The target is Regulator of nucleoside diphosphate kinase.

Target sequence: MKYGQLIVDKKEYSLLMRSIADSRSQEDKIYRESLKKLKLELLTAKVIEDEIMPDDVIRFNSIVSISTPYNVERSYQIVAPEKSDILQNKISILSPMALALFGYAKGDKIIWEFPSGMNTIEIIAVKQQKSLLKKESV

Starting minibinder sequence: SSKEKELNKKVLDELQDRFGPIAEAFYEKFQKASAEEQKKMLRKVFRALGITPEEAEKLKKAVQ

Folding the sequences together gives this model.
Amino acid sequence: MKYGQLIVDKKEYSLLMRSIADSRSQEDKIYRESLKKLKLELLTAKVIEDEIMPDDVIRFNSIVSISTPYNVERSYQIVAPEKSDILQNKISILSPMALALFGYAKGDKIIWEFPSGMNTIEIIAVKQQKSLLKKESV
Amino acid sequence: SSKEKELNKKVLDELQDRFGPIAEAFYEKFQKASAEEQKKMLRKVFRALGITPEEAEKLKKAVQ
Repeated sequence: MKYGQLIVDKKEYSLLMRSIADSRSQEDKIYRESLKKLKLELLTAKVIEDEIMPDDVIRFNSIVSISTPYNVERSYQIVAPEKSDILQNKISILSPMALALFGYAKGDKIIWEFPSGMNTIEIIAVKQQKSLLKKESV
Repeated sequence: SSKEKELNKKVLDELQDRFGPIAEAFYEKFQKASAEEQKKMLRKVFRALGITPEEAEKLKKAVQ
């Protein structure tokens, strides 16, 4: 773990907690284990302001490239639940894979239980989707 | 039934293309399963990936 702990933006921490509370998933083992692991890691997470967030930490709207033992690289955009779109490789923040990745950084290795079994995910790249809201203030 | 199994395989192949090795350990089991068992296995994968029923239908149409 590059930063020794998860790094999370203050507003995104709150948004994530609201999204979890609203979604009340009840059944899937992989979801429950991913959520349990994330909740434990969030207990010791460093919660900071947007301005000082590292560029290589996985956040809302991040485009993340990952690698597994069998594939060289796959990229996904992590989005709010209502914006998910499998055909555009946009996965919900509440998906089991996104829950396993959130707050980790480029170069981190994560053991995650795929539907096919336990595998190591390596985070190859993180690209932030910049907000273009600086021109919206009038 | 044979048409159903072909669709189920196309769906699994598309998921593996998009998400990597999500089915590698059980791919042989999947191929030997009945069409109904394959559908159950796919629903489990959809839930594990957080894919909504609406998204699943879009994916099925995209691979037909």

All structures and effects on binding described here are computed by a model, and none has been measured.

## Variant 1: P21V

Binder Pro21, in the loop after helix 1, rests against target Thr68 and Tyr70 and makes a backbone hydrogen bond to Ser116. With P21V, predicted affinity rises sharply, and the variant becomes the running best.

Valine keeps the hydrogen bond but lies against target Phe114. Binder Gly20 and Ala23 take over the contacts with Thr68 and Tyr70, and binder Lys44 reaches target Pro115. Removing the proline ring probably frees the loop to settle into a better fit.

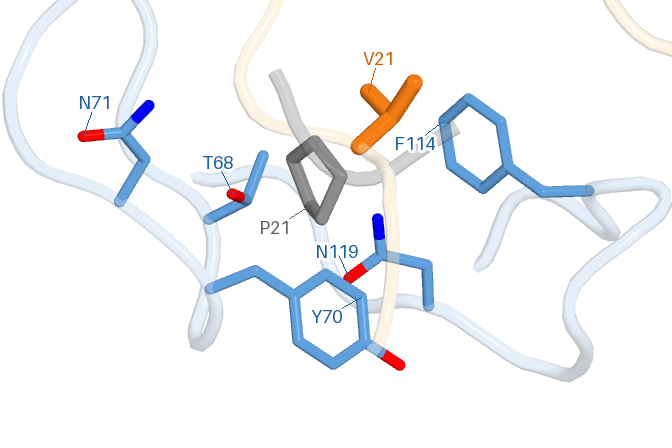
P21V near target Thr68, Tyr70 and Phe114, with the old side chain gray, the new one orange and target residues blue. Only one of the repeated predictions is pictured each time, with dashes for its possible hydrogen bonds; the text counts only contacts that most of the models share.

## Variant 2: R18W

In helix 1, binder Arg18 hydrogen-bonds to target Asn89 and the Ile86 backbone while leaning on Leu87. R18W is far less likely to bind, by the model, and is dropped.

No reliable pose emerges. A rigid indole presumably cannot reproduce the hydrogen bonds that arginine donates from the end of a long, flexible chain.

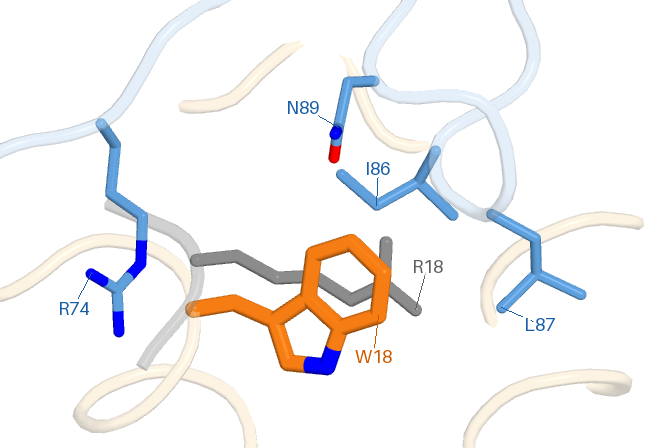
R18W with target Arg74, Ile86, Leu87 and Asn89.

## Variant 3: I22L

Binder loop residue Ile22 only grazes target Tyr70 and Ser116. I22L leaves predicted affinity about the same and is not kept.

Leucine stays equally peripheral, with a few contact shifts elsewhere. Moving a methyl branch seems to matter little at the edge of the interface.

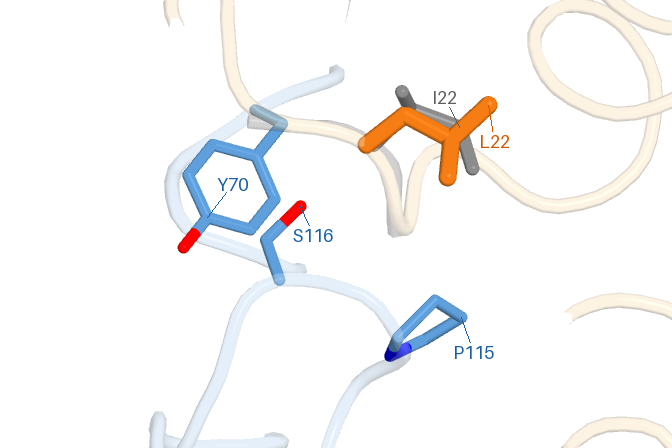
I22L with target Tyr70, Pro115 and Ser116.

## Variant 4: I22W

I22W replaces the same lightly engaged isoleucine with a large aromatic residue. The substitution is expected to hurt, so Ile22 stays.

Tryptophan gains no firmer contact. Meanwhile binder Lys44 loses target Pro115, and binder Ala48 loses its backbone hydrogen bond with target Met97. Since leucine is tolerated, the extra bulk may be disturbing the seating of helix 3.

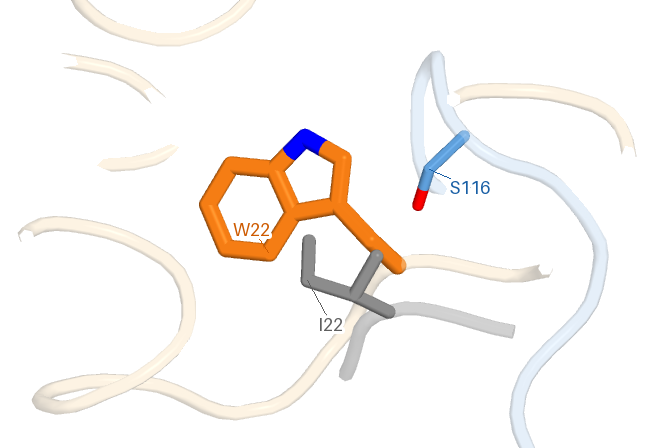
I22W with target Ser116.

## Variant 5: F19Q and L49Q

Binder Phe19, in helix 1, nestles against target Tyr76, Ile86 and Ile91, while binder Leu49, in helix 3, brushes target Ser95 and Met97. With F19Q and L49Q together, the design is predicted to bind much more weakly, and neither is retained.

Gln19 touches Tyr76 and forms a backbone hydrogen bond to it, but loses both isoleucines. Gln49 makes only glancing contacts, and the binder's hold on target Met97, Pro115 and Ser116 loosens. Polar amides probably suit these largely nonpolar surroundings poorly, though the two effects cannot be separated.

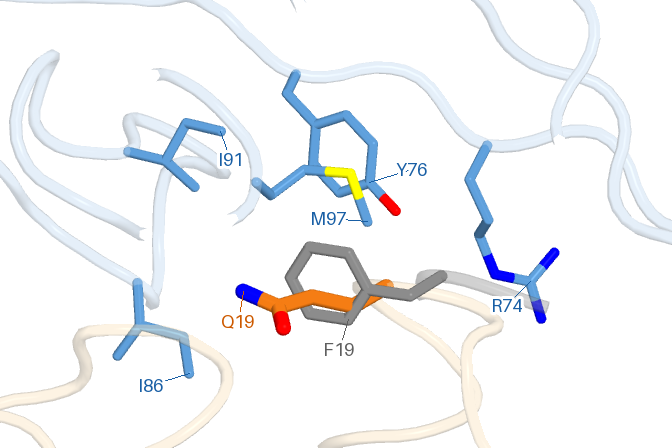
F19Q with target Tyr76, Ile86 and Ile91.

## Variant 6: Q16H and R18Q

Q16H and R18Q both alter helix 1, where Gln16 scarcely reaches target Arg74 and Arg18 engages target Ile86, Leu87 and Asn89. Predicted affinity falls, and the running best stands.

His16 finds target Tyr70, but Gln18 merely rests on Ile86, without the arginine's hydrogen bonds. Their loss is the likelier cause, although the histidine may contribute.

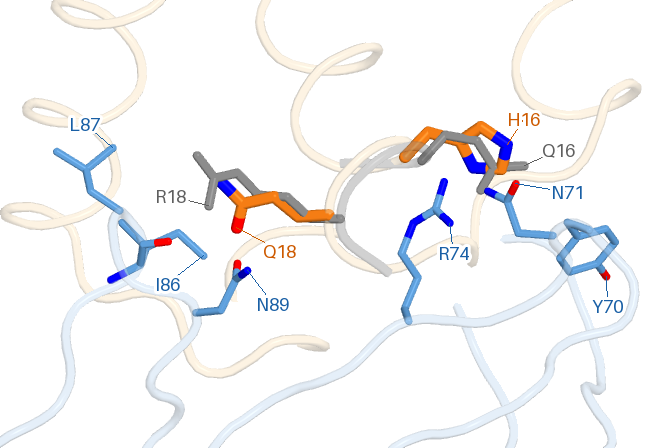
Q16H and R18Q with target Tyr70, Arg74, Ile86, Leu87 and Asn89.

## Variant 7: D17L and R18E

D17L replaces a helix 1 aspartate whose backbone hydrogen-bonds to target Arg74, and R18E reverses the charge facing target Ile86, Leu87 and Asn89. By the model, this variant is much less likely to bind, and it is set aside.

It cannot be placed on the target with confidence. Glutamate has no hydrogen to donate to a backbone carbonyl, which fits a need for arginine at position 18, but D17L may share the blame.

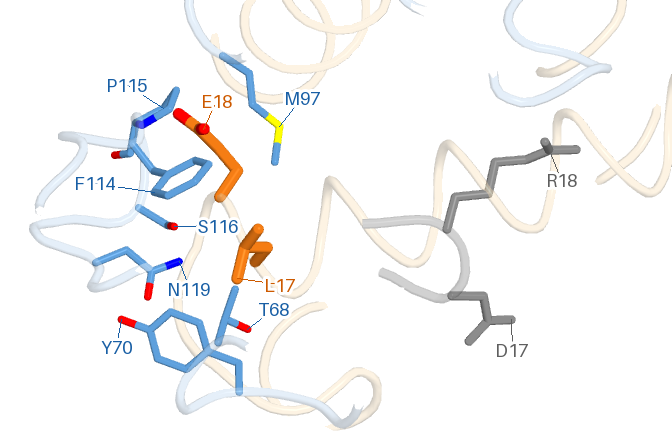
D17L and R18E, laid onto the earlier design's pose, with target Thr68, Tyr70, Met97 and Phe114.

## Variant 8: F19M and A23S

Binder Phe19 contacts target Tyr76, Ile86 and Ile91, and binder Ala23, in the loop, touches target Tyr70. Combining F19M with A23S is expected to help, and both join P21V in the running best.

Met19 stays against Tyr76 and Ile86 and adds a backbone hydrogen bond to Tyr76. Ser23 only skims target Tyr70 and Ser116. A flexible, nonpolar methionine may let the backbone approach while still covering the hydrophobic patch, but neither substitution can be credited alone.

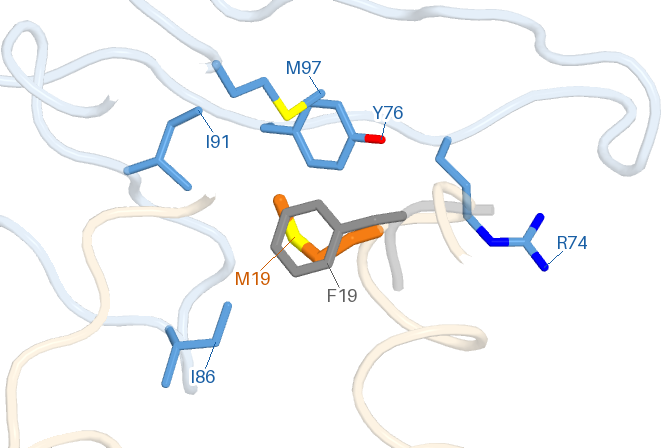
F19M with target Tyr76, Ile86, Ile91 and Met97.

## Variant 9: F26Y

Binder Phe26, in helix 2, lies against target Ser116. Adding a hydroxyl through F26Y makes little difference to predicted binding, and phenylalanine remains.

Tyrosine touches target Pro115 as well as Ser116. Its hydroxyl finds no hydrogen-bond partner on the target, which may be why the rings are interchangeable.

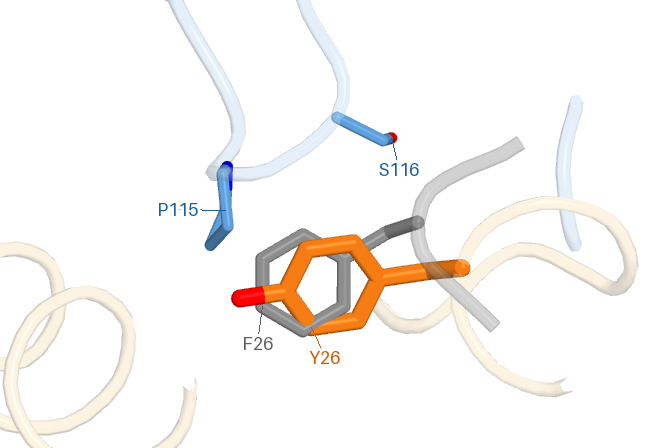
F26Y with target Pro115 and Ser116.

## Variant 10: L59F

In helix 4, binder Leu59 makes marginal contact with target Leu87. Predicted affinity falls steeply with L59F, which is discarded.

The ring presses on target Ile86 and Leu87, but binder Glu55 loses its contact with target Asp85 and its hydrogen bond to the Ile86 backbone. Binder Leu49 also parts from target Met97. The larger side chain seems to act as a wedge, gaining contacts at the expense of more useful ones.

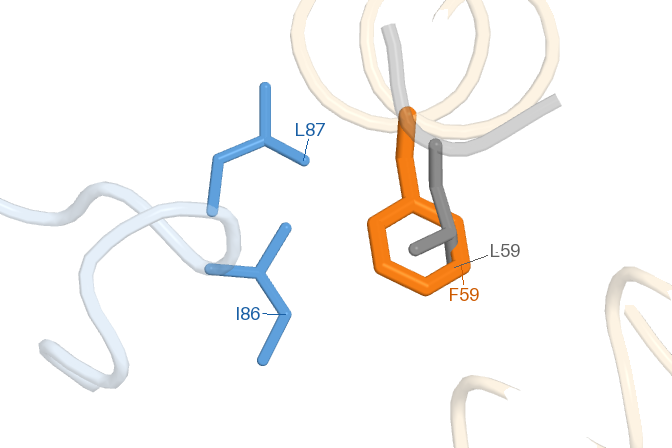
L59F with target Ile86 and Leu87.

## Variant 11: S23P and R47I

Binder Ser23 sits loosely by target Tyr70 and Ser116, and binder Arg47, in helix 3, lies against target Asp28. With S23P and R47I, the design is predicted to bind about as tightly as the running best, and neither is adopted.

Pro23 meets target Tyr70, Phe114 and Gly117, while Ile47 still touches Asp28. Binder Val21 and Ala48 give up Phe114 as binder Phe26 gains it. Contacts appear to be redistributed without net benefit, though the substitutions could also offset each other.

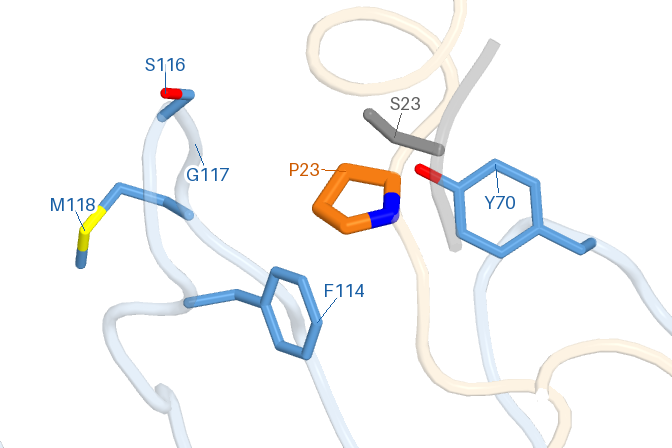
S23P with target Tyr70, Phe114, Ser116 and Gly117.

## Variant 12: L15I

Binder Leu15, in helix 1, just reaches target Ile86. L15I is expected neither to help nor to hurt, and leucine is retained.

Isoleucine makes no lasting target contact, suggesting that this position adds little to the interface. Binder Glu55 comes near the like-charged target Asp85, without evident cost.

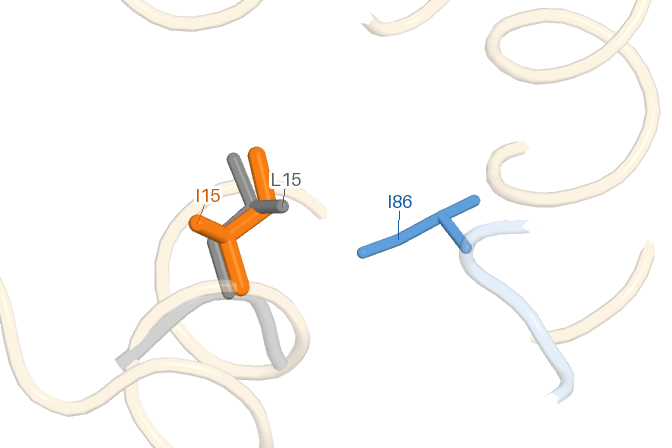
L15I with target Ile86.

## Variant 13: A48L

Binder Ala48, in helix 3, touches target Trp112, Phe114 and Pro115 and shares a backbone-to-backbone hydrogen bond with Met97. The A48L variant is predicted to bind more tightly and becomes the running best.

Leucine preserves that bond and the Trp112 and Pro115 contacts, trading Phe114 for target Ile30. Binder Gln16 and Lys44 gain hydrogen bonds to the target backbone at Tyr70 and Pro115, respectively. Leucine probably fills nonpolar space that a methyl group leaves open.

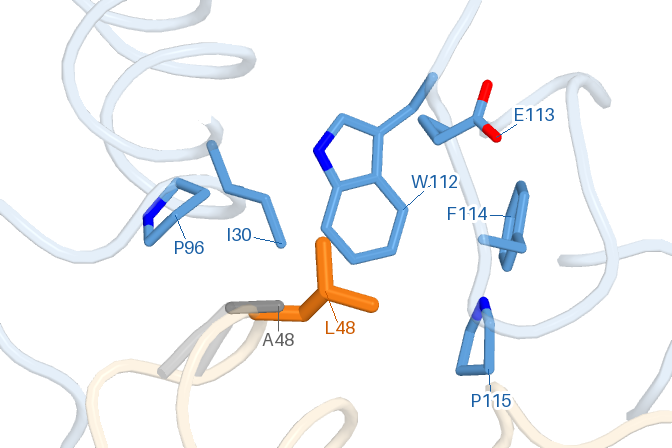
A48L with target Ile30, Trp112, Phe114 and Pro115.

## Variant 14: L49N

Next along helix 3, binder Leu49 now sits against target Met97. L49N is expected to hurt severely and is not carried forward.

The model finds no dependable pose. Here position 49 changes alone, and the result agrees with the earlier variant containing glutamine there. Burying an amide beside methionine is probably costly, although leucine may also support the binder's own fold.

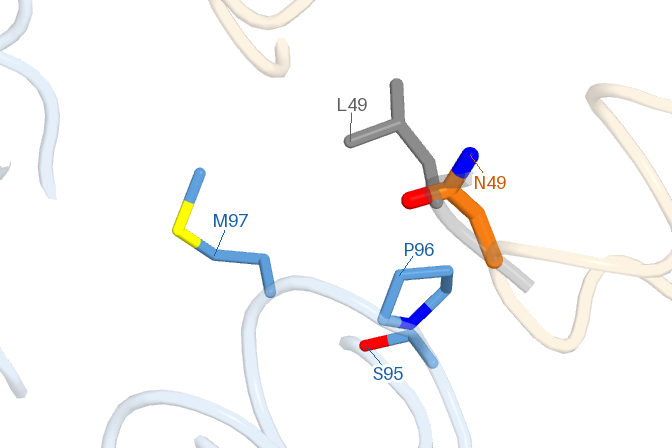
L49N with target Ser95, Pro96 and Met97.

## Variant 15: G50D

Binder Gly50, in the loop after helix 3, lightly contacts target Ser95 and Pro96. G50D brings a large fall in predicted affinity, so glycine stays.

Aspartate lies against target Ser92 and Ser95, and the contacts do not explain the loss. The turn may need glycine's backbone freedom, or the carboxylate may be costly to strip of water.

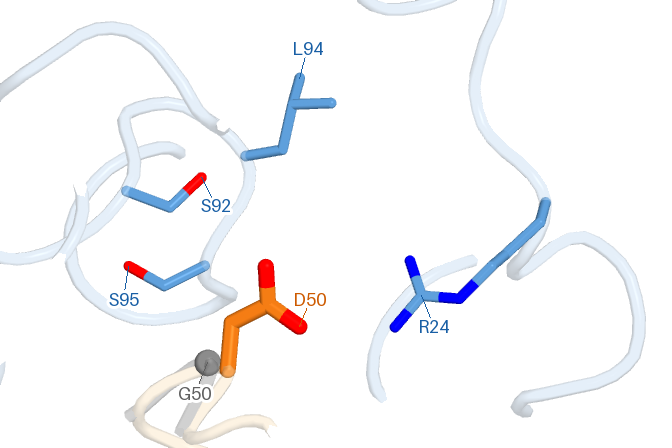
G50D with target Arg24, Ser92, Leu94 and Ser95.

## Variant 16: S23N

In the running best, binder Ser23 rests on target Tyr70 and hydrogen-bonds to Ser116. Predicted affinity holds roughly steady with S23N, which is not taken up.

Asparagine makes both of the same contacts, so either small polar side chain appears to serve.

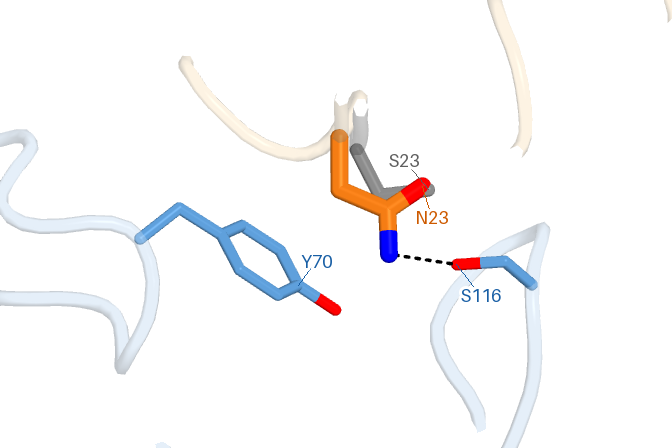
S23N with target Tyr70 and Ser116.

## The resulting design

The best design overall carries F19M, P21V, A23S and A48L. By the model, it is far more likely to bind than the starting design, and its interface is predicted with confidence.

Final sequence: SSKEKELNKKVLDELQDRMGVISEAFYEKFQKASAEEQKKMLRKVFRLLGITPEEAEKLKKAVQ

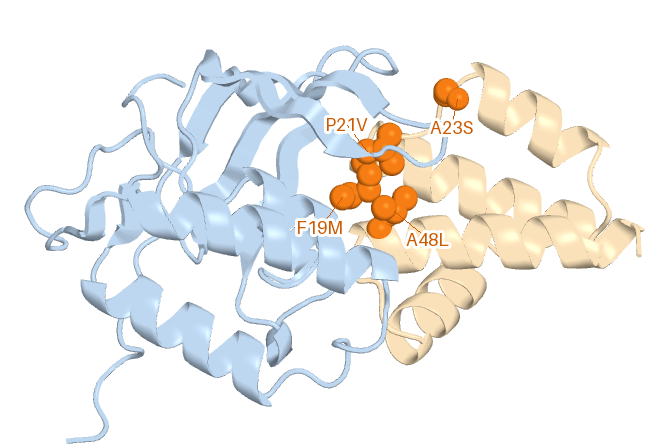
The final complex, with the target pale blue, the binder pale orange and side chains that differ from the start as orange spheres.

## What the target wants from a binder

The predictions favor medium-sized nonpolar side chains on two target patches. On one, binder Val21, Leu48 and Leu49 together cover target Ile30, Met97, Trp112, Phe114 and Pro115. On the other, binder Met19 meets target Tyr76, Ile86 and Ile91.

Hydrogen bonds frame these patches. Arginine is favored at binder position 18, where it reaches target Asn89 and the backbone of Ile86 and Leu87, and every variant lacking it is predicted to bind more weakly. The binder backbone at positions 17, 19, 20 and 48 bonds to target Arg74, Tyr76, Thr68 and Met97, respectively. Binder Glu55, never substituted here, holds target Ser84 and the Ile86 backbone.

Binder positions 15, 22, 23 and 26 tolerate conservative changes. The predictions argue against large aromatic rings at 22 or 59, a polar amide at 49 and possibly at 19, and aspartate in place of Gly50.